# Reading a minibinder's interface with NusB, swap by swap

The target, transcription antitermination protein NusB from Pseudomonadota: MSSRMARRRARELALQGVYQWLLSGNSPQVVEAHVEAEAADFDKVDRELFVMLLRGTLDNVGALQDEFSPFIHRPIEELSPIERAILLLGTHELKHNIETPYRVVINEAIELAKAYGGTDGHRFVNGVLDKLAARLRSIEVEAARAKKDAGDGQA

The starting minibinder, 89 residues long: MSAVEELRRRVRRLLERYLATLSDEERRERLRRKAEETLRRVEEKARREPMDLRALYRLYAHEAAADPSNNGLFPVAAGLEREEARERR

Here is the predicted structure of the unmutated complex.
């Protein structure tokens, strides 16, 4: 499994863990242990990324929800558990894993929403995380916009 | 068809679609057993309190999640959630 695929699988499993936690209320440790045990391919997963995403997200749910709540226009309780879990993970990664480019974080969240969410969930996720990235990754976002403007000027 | 019968049919359809992506027969059989056990728990609770299909979808997801060993049912629970969104009217 390529490094990119190992990281993608880690995000998929972290989503499963956050989803399980949201619905069950089992401890983060119990949730993590069972996600690891059930994944037949876990030996090929980027375990460091999986642990960072799952534990970091579950340890900080309230703070993470505070970060993205200004960009949703309905109560968090009305979000589907899938959308809520994806926003939690995406927010955590944007805020705390600066080694992953913000476009990668957003693109991976969109793919999760396409795979597991409702018909238009990926548009909703994209809109929220785009606004959040402009706040949490402002230097990186501005650099990306400046590069795009320079490339357009040279064409 | 009752809401419970419809839930059962949709769970089984979503499960078999997911199982088709897996190669390990022992794992497929284990997930079938877990999905049916979860259905039985939902049906028991539904006998106590009448529920529409949307409520049954959410109950199934919660009953599956209640036992962390059922996390392999995540694609089924997520699939029911997608179907709930399409049936909003």
């Amino acid at each position: 499994m390529s490094s990119r695929m190992a990281r993608r699988r880690a995000r998929e499993l972290a989503l499963q863990g956050v989803y399980q936690w949201l619905l069950s209320g089992n401890s983060p440790q119990v949730v993590e242990a069972h996600v690891e045990a059930e994944a037949a391919d876990f030996d090929k997963v980027d375990r460091e990324l999986f642990v960072m995403l799952l534990r970091g997200t579950l340890d900080n749910v309230g703070a993470l929800q505070d970060e993205f709540s200004p960009f949703i226009h309905r109560p968090i309780e009305e979000l589907s558990p899938i959308e809520r879990a994806i926003l939690l993970l995406g927010t955590h990664e944007l805020k705390h894993n600066i080694e992953t480019p913000y476009r990668v974080v957003i693109n991976e969240a969109i793919e999760l929403a396409k795979a597991y969410g409702g018909t238009d969930g990926h548009r909703f996720v994209n809109g929220v995380l785009d606004k959040l990235a402009a706040r949490l990754r402002s230097i990186e976002v501005e650099a990306a916009r400046a590069k795009k403007d320079a490339g357009d000027g040279q064409a | 068809m009752s809401a419970v019968e419809e839930l059962r049919r949709r769970v089984r359809r979503l499960l078999e679609r997911y199982l088709a992506t897996l190669s390990d027969e022992e794992r497929r059989e284990r997930l079938r057993r877990k999905a049916e056990e979860t259905l039985r728990r939902v049906e028991e609770k539904a006998r106590r309190e009448p529920m529409d299909l949307r409520a049954l979808y959410r109950l199934y997801a919660h009953e599956a999640a209640a036992d962390p060993s059922n996390n392999g049912l995540f694609p089924v629970a997520a699939g029911l959630e997608r179907e709930e969104a399409r049936e909003r009217r």

The site on NusB is mostly helical. Leu15, Tyr19, Ile82 and Tyr116 form a hydrophobic patch with Gln16, and the surface continues past Gln20 and Leu23 to Val30, His34 and Glu38. The binder meets it mainly through helices 3 and 4, while its Arg27 and Arg30 reach from helix 2 to target Glu38.

Every structure and binding outcome here is computed, and none is measured in an experiment. Each round makes its swaps on the baseline, the best binder so far.

## 1. F74M

Binder Phe74, in helix 4, sits against target Leu15, Gln16, Tyr19, Ile82 and Tyr116. True or false: F74M weakens predicted binding?

True, and by a lot. The variant cannot be placed reliably on NusB, so Phe74 stays. Methionine is hydrophobic too, but its flexible chain probably cannot replace a broad, rigid ring.

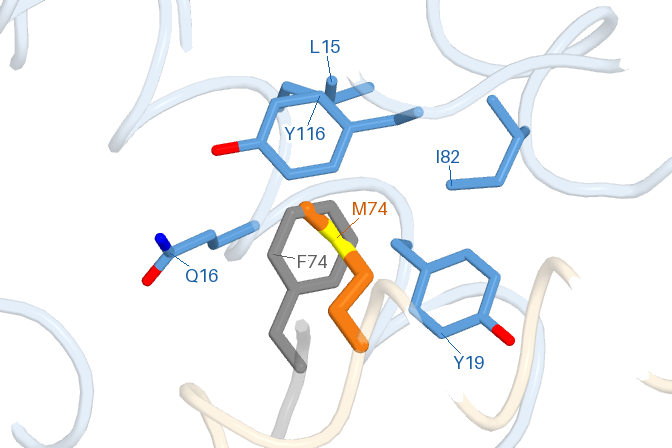
F74M, with the old side chain in gray, the new one in orange, and target Leu15, Gln16, Tyr19, Ile82 and Tyr116 in blue. The close-ups each come from a single predicted structure, whose polar contacts are dashed; only those that persist from model to model count as bonds in the text.

## 2. L31N+P68L

Binder Leu31, in helix 2, has no consistent target contact, while Pro68, in helix 4, touches target Asn26, Val30 and His34. Does L31N+P68L reduce predicted binding?

Yes, sharply, and the pair is dropped. No dependable complex emerges. Asparagine might disturb the binder's own fold, or proline's shape might be missed, but this round cannot separate the two.

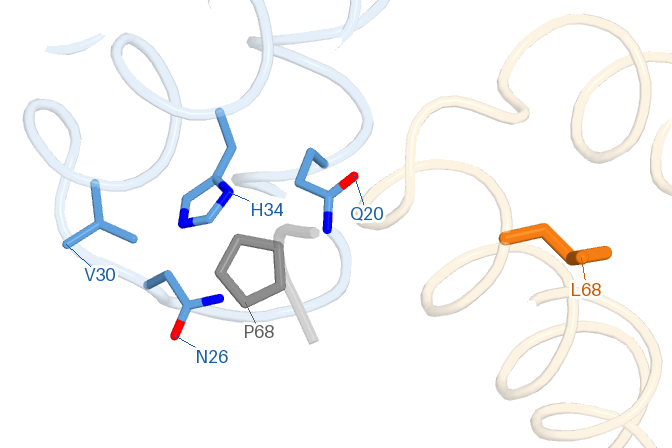
P68L, overlaid on the baseline pose, with target Gln20, Asn26, Val30 and His34.

## 3. P68S+F74Y

Binder Pro68 lies against target Asn26, Val30 and His34, and binder Phe74 covers the hydrophobic patch. What is the likely effect of P68S+F74Y?

Likely a large loss in predicted binding, so the baseline stands. The bound arrangement becomes uncertain. Tyrosine adds a hydroxyl that may be costly to bury, and serine loosens the backbone. Either could be responsible.

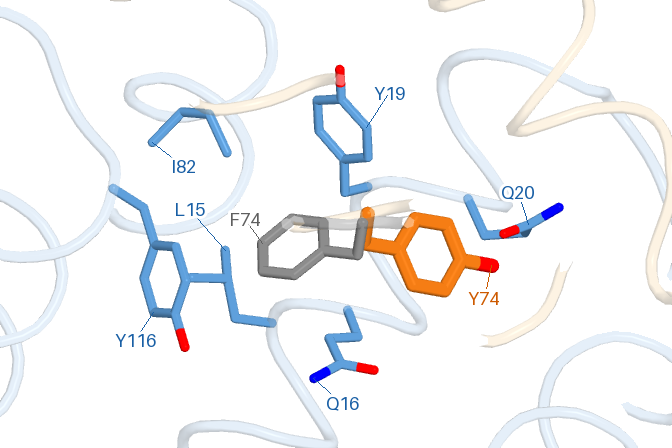
F74Y, overlaid on the baseline pose, among target residues including Leu15, Tyr19, Ile82 and Tyr116.

## 4. A65F

Binder Ala65, in helix 3, touches target Leu23 and hydrogen-bonds through its backbone to target Gln20. Is A65F neutral as far as binding goes?

No, it is predicted to be highly beneficial. Phe65 lies across target Tyr19, Gln20 and Leu23. The hydrogen bond is gone, but the ring probably buries surface that a methyl group cannot reach. A65F joins the baseline.

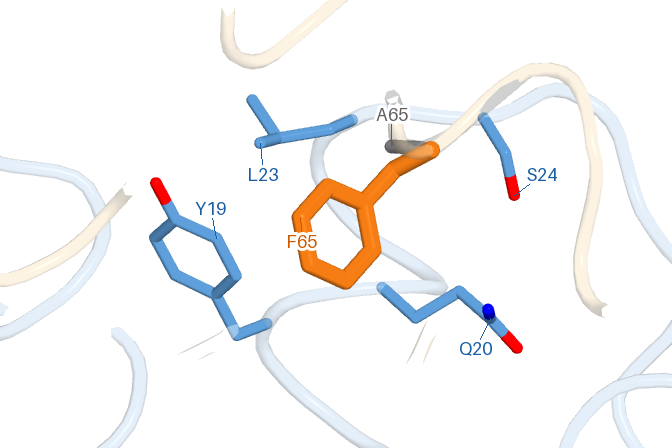
A65F beside target Tyr19, Gln20, Leu23 and Ser24.

## 5. H62W+F65Y

Binder His62, in helix 3, touches target Leu23 and hydrogen-bonds to its backbone. Binder Phe65 covers target Tyr19, Gln20 and Leu23. Is binding preserved in H62W+F65Y?

No, predicted binding is greatly reduced, and neither swap is kept. Without a trustworthy pose, the cause stays open: tryptophan may be too bulky, or the tyrosine hydroxyl may lack a partner.

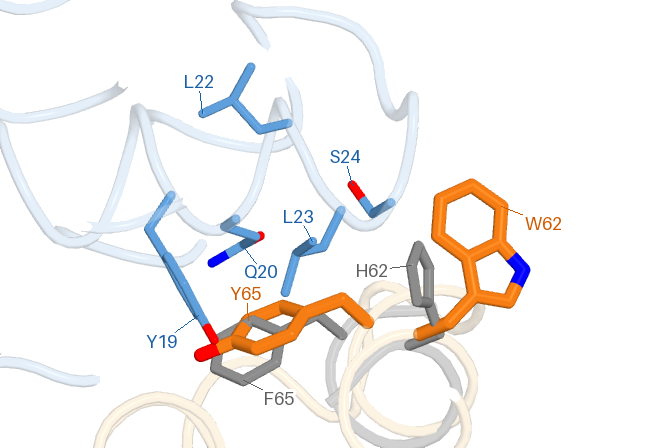
H62W+F65Y with target Tyr19, Gln20, Leu22, Leu23 and Ser24.

## 6. P68S

Binder Pro68 touches target Asn26, Val30 and His34, and in this baseline its backbone hydrogen-bonds to target Gln20. True or false: P68S alone makes a weaker binder?

True, it is predicted to be much weaker, so proline stays. Ser68 keeps the Gln20 bond and adds hydrogen bonds to target Asn26 and His34, but loses Val30. Bonds that compete with water apparently do not repay the loss of a rigid, nonpolar ring.

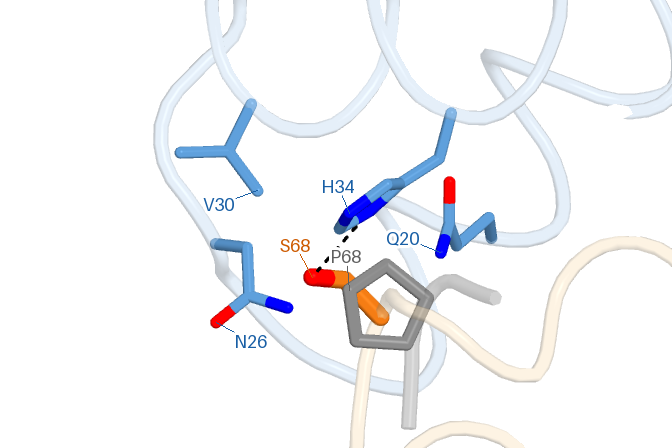
P68S with target Gln20, Asn26, Val30 and His34.

## 7. F74L

Binder Phe74 still nestles among target Leu15, Gln16, Tyr19, Ile82 and Tyr116. Does F74L reduce binding?

Yes, modelled binding falls steeply, and the swap is discarded. As with methionine, no convincing complex forms. Together, these results suggest that the patch needs phenylalanine's size and flat shape as well as its hydrophobicity.

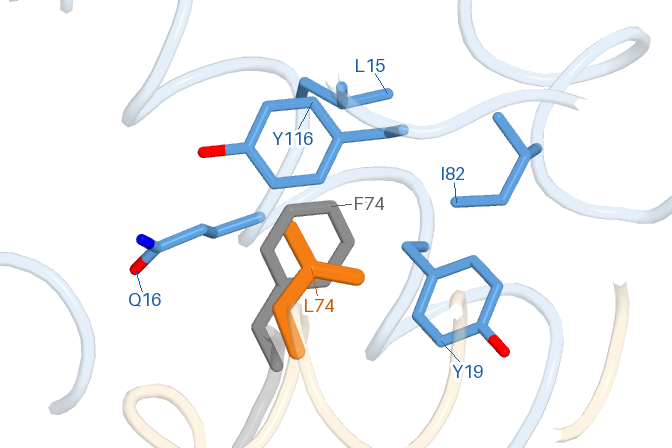
F74L among target Leu15, Gln16, Tyr19, Ile82 and Tyr116.

## 8. A78G

Binder Ala78, in helix 4, rests against target Tyr116. What is the likely effect of A78G?

A large loss in binding is expected, so alanine remains. Gly78 only grazes that tyrosine. Removing the methyl group probably costs a snug contact, and glycine may also destabilize the helix.

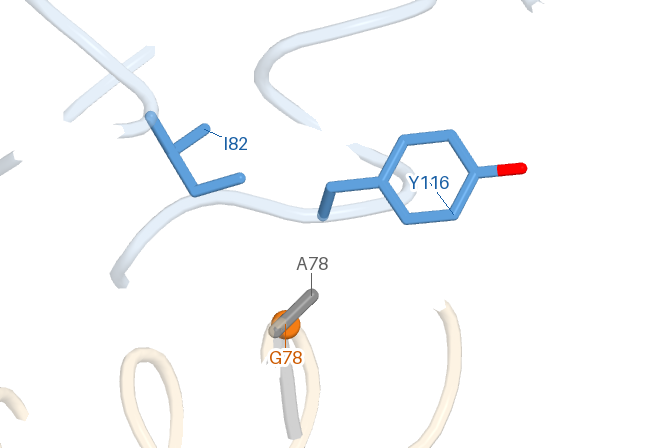
A78G near target Ile82 and Tyr116.

## 9. P68K

Binder Pro68 meets target Asn26, Val30 and His34, with a backbone hydrogen bond to Gln20. Is P68K a neutral change?

No, it is computed to be very detrimental, and it is dropped. Lys68 makes only a backbone hydrogen bond to target His34. Binder Ser69, Asn70 and Glu81 gain contacts with target His34, Glu38 and Ser80, respectively, without compensating. Proline's compact ring again seems hard to replace.

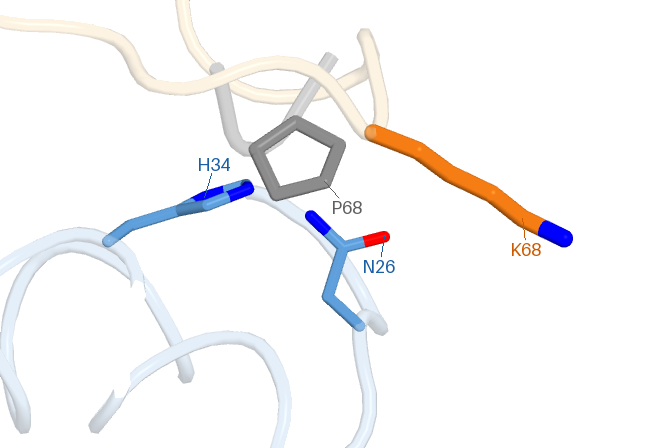
P68K, with the old binder overlaid on the new pose, beside target Asn26 and His34.

## 10. N71V+A77F

In helix 4, binder Asn71 now only brushes target Gln16, Gln20, Val35 and Glu38, while binder Ala77 touches target Tyr19. Is binding preserved in N71V+A77F?

Preserved and improved, in the prediction, so both swaps enter the baseline. Val71 settles against target Gln16, His34, Val35 and Glu38, and Phe77 against target Tyr19. Binder Phe65 gains contacts with target Ser24 and Asn26, and binder Ser69 with target Glu38, while binder His62 stops leaning on target Leu23. Greater nonpolar burial may explain the gain, though neither swap can be credited alone.

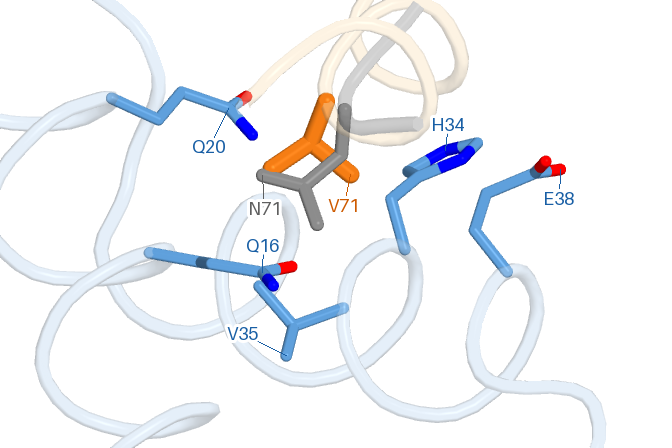
N71V with target Gln16, Gln20, His34, Val35 and Glu38.

## 11. S69G+G72I

In the binder's helix 4, Ser69 rests on target Glu38, which binder Gly72 scarcely reaches. True or false: S69G+G72I weakens binding?

True, predicted binding becomes far weaker, and the baseline holds. Ile72 now meets target Glu38, while Gly69 only skims it and target His34. Added flexibility at 69 or crowding at 72 could be the cause.

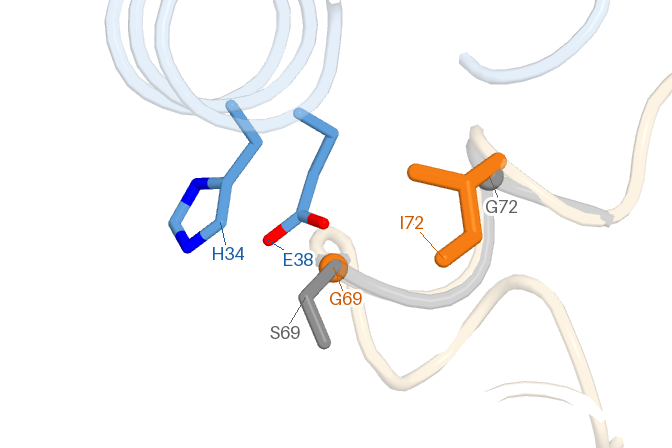
S69G+G72I beside target His34 and Glu38.

## 12. E81R

Binder Glu81, in helix 4, hydrogen-bonds to target Tyr19 and lies against both it and target Pro81. Does E81R reduce binding?

Yes, the predicted drop is large, and glutamate stays. The variant has no reliable placement. A longer, positive side chain probably cannot reproduce the way a carboxylate accepts a hydrogen bond from tyrosine.

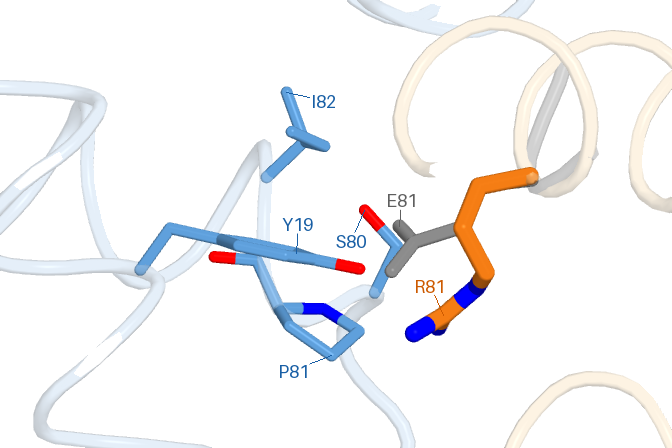
E81R, overlaid on the baseline pose, with target Tyr19, Ser80, Pro81 and Ile82.

## 13. S69L

Binder Ser69 sits against target Glu38. What is the likely effect of S69L?

Likely a heavy loss in modelled binding, so serine is retained. The complex is too uncertain to read contacts from, but a bulky, nonpolar leucine may fit poorly beside the charged glutamate.

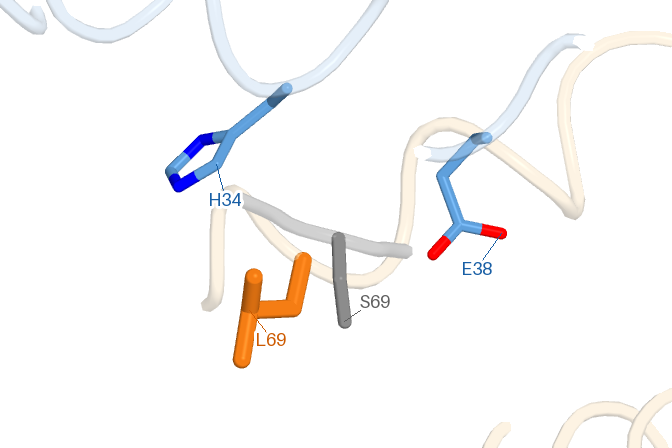
S69L beside target His34 and Glu38.

## 14. A85M

Binder Ala85, near the end of helix 4, makes only glancing contact with target Gly118. Is A85M neutral for binding?

No, it is predicted to be strongly detrimental, and it is set aside. Met85 presses against target Gly118, but binder Phe65 loses target Ser24, and binder Ser69 loses target Glu38. The longer side chain may nudge the whole binder out of its fit.

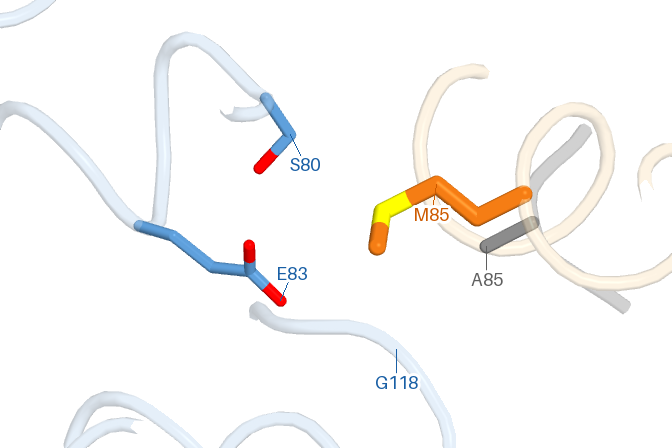
A85M with target Ser80, Glu83 and Gly118.

## 15. R28K

Binder Arg28, in helix 2, has no lasting contact with NusB. Is binding preserved in R28K?

Yes, predicted binding is essentially preserved. Lys28 does not engage the target either, and keeping a positive charge outside the interface probably disturbs little. With no clear gain, the baseline keeps arginine.

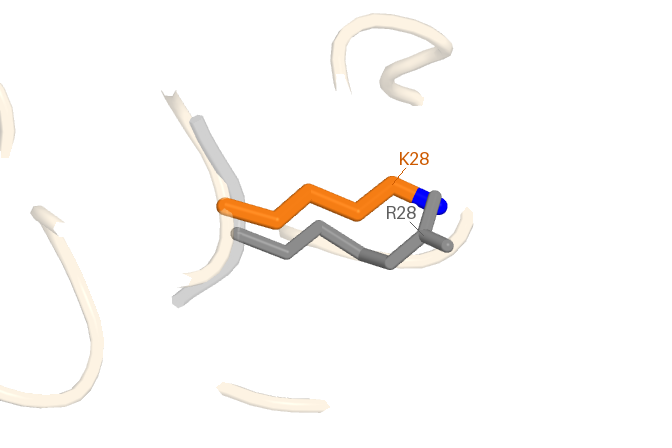
R28K, with no target residue close enough to draw.

## 16. A61K

Binder Ala61, in helix 3, lightly brushes target Tyr19 and Leu23. True or false: A61K makes a weaker binder?

False, it is predicted to bind more strongly, and the swap is kept. Lys61 lies against target Leu23, probably using the hydrocarbon stretch of its side chain, since no salt bridge appears. Binder Val71 also gains target Gln20, while binder Phe65 loses target Ser24.

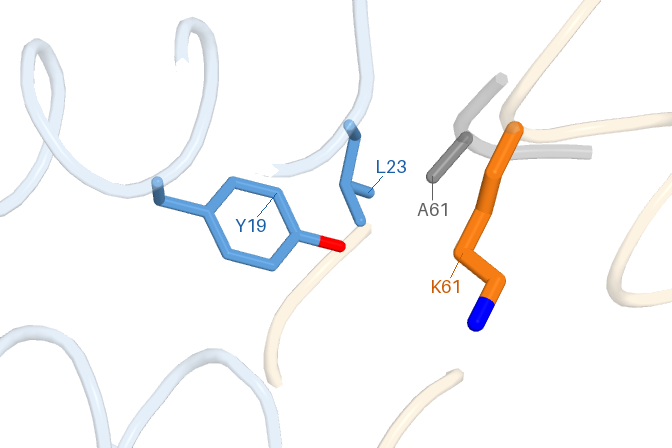
A61K beside target Tyr19 and Leu23.

## What NusB wants from a binder

The best design carries A61K+A65F+N71V+A77F. Its interface is confidently modelled, and its predicted binding is far better than that of the starting design.

Its sequence: MSAVEELRRRVRRLLERYLATLSDEERRERLRRKAEETLRRVEEKARREPMDLRALYRLYKHEAFADPSNVGLFPVFAGLEREEARERR

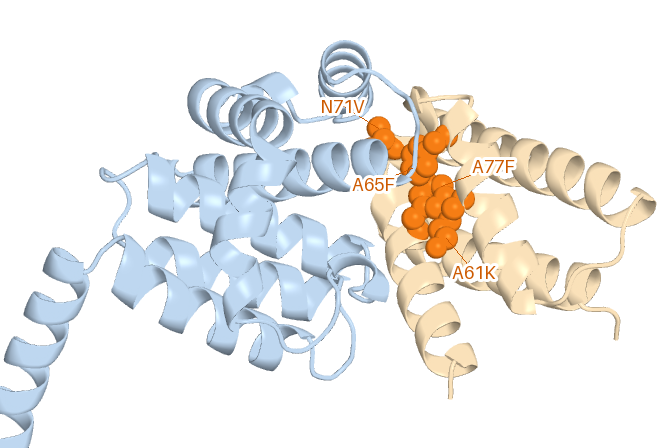
The final complex, with NusB in pale blue, the binder in pale orange, and side chains that differ from the start as orange spheres.

The predictions favor a hydrophobic center with well-matched shapes. Binder Phe74 suits the patch around target Leu15, Tyr19, Ile82 and Tyr116, and binder Phe65 covers target Tyr19, Gln20 and Leu23, with the long binder Lys61 also reaching Leu23. The binder's Val71 and Phe77 are favored as a pair.

Around that center, they favor compact binder residues: Pro68 against target Val30 and His34, Ser69 beside target Glu38, Ala78 on target Tyr116, and Ala85 near target Gly118. Binder Glu81 supplies a hydrogen bond to target Tyr19. Binder Arg27 and Arg30 hold target Glu38, and binder Arg82 bonds to the backbone of target Tyr116, though no round tests these arginines.

The predictions disfavor aliphatic substitutes for binder Phe74, replacing Pro68, glycine at 78, arginine at 81, and bulky nonpolar side chains at 69 or 85. New contacts alone are a poor guide, since several swaps gain them while predicted binding falls.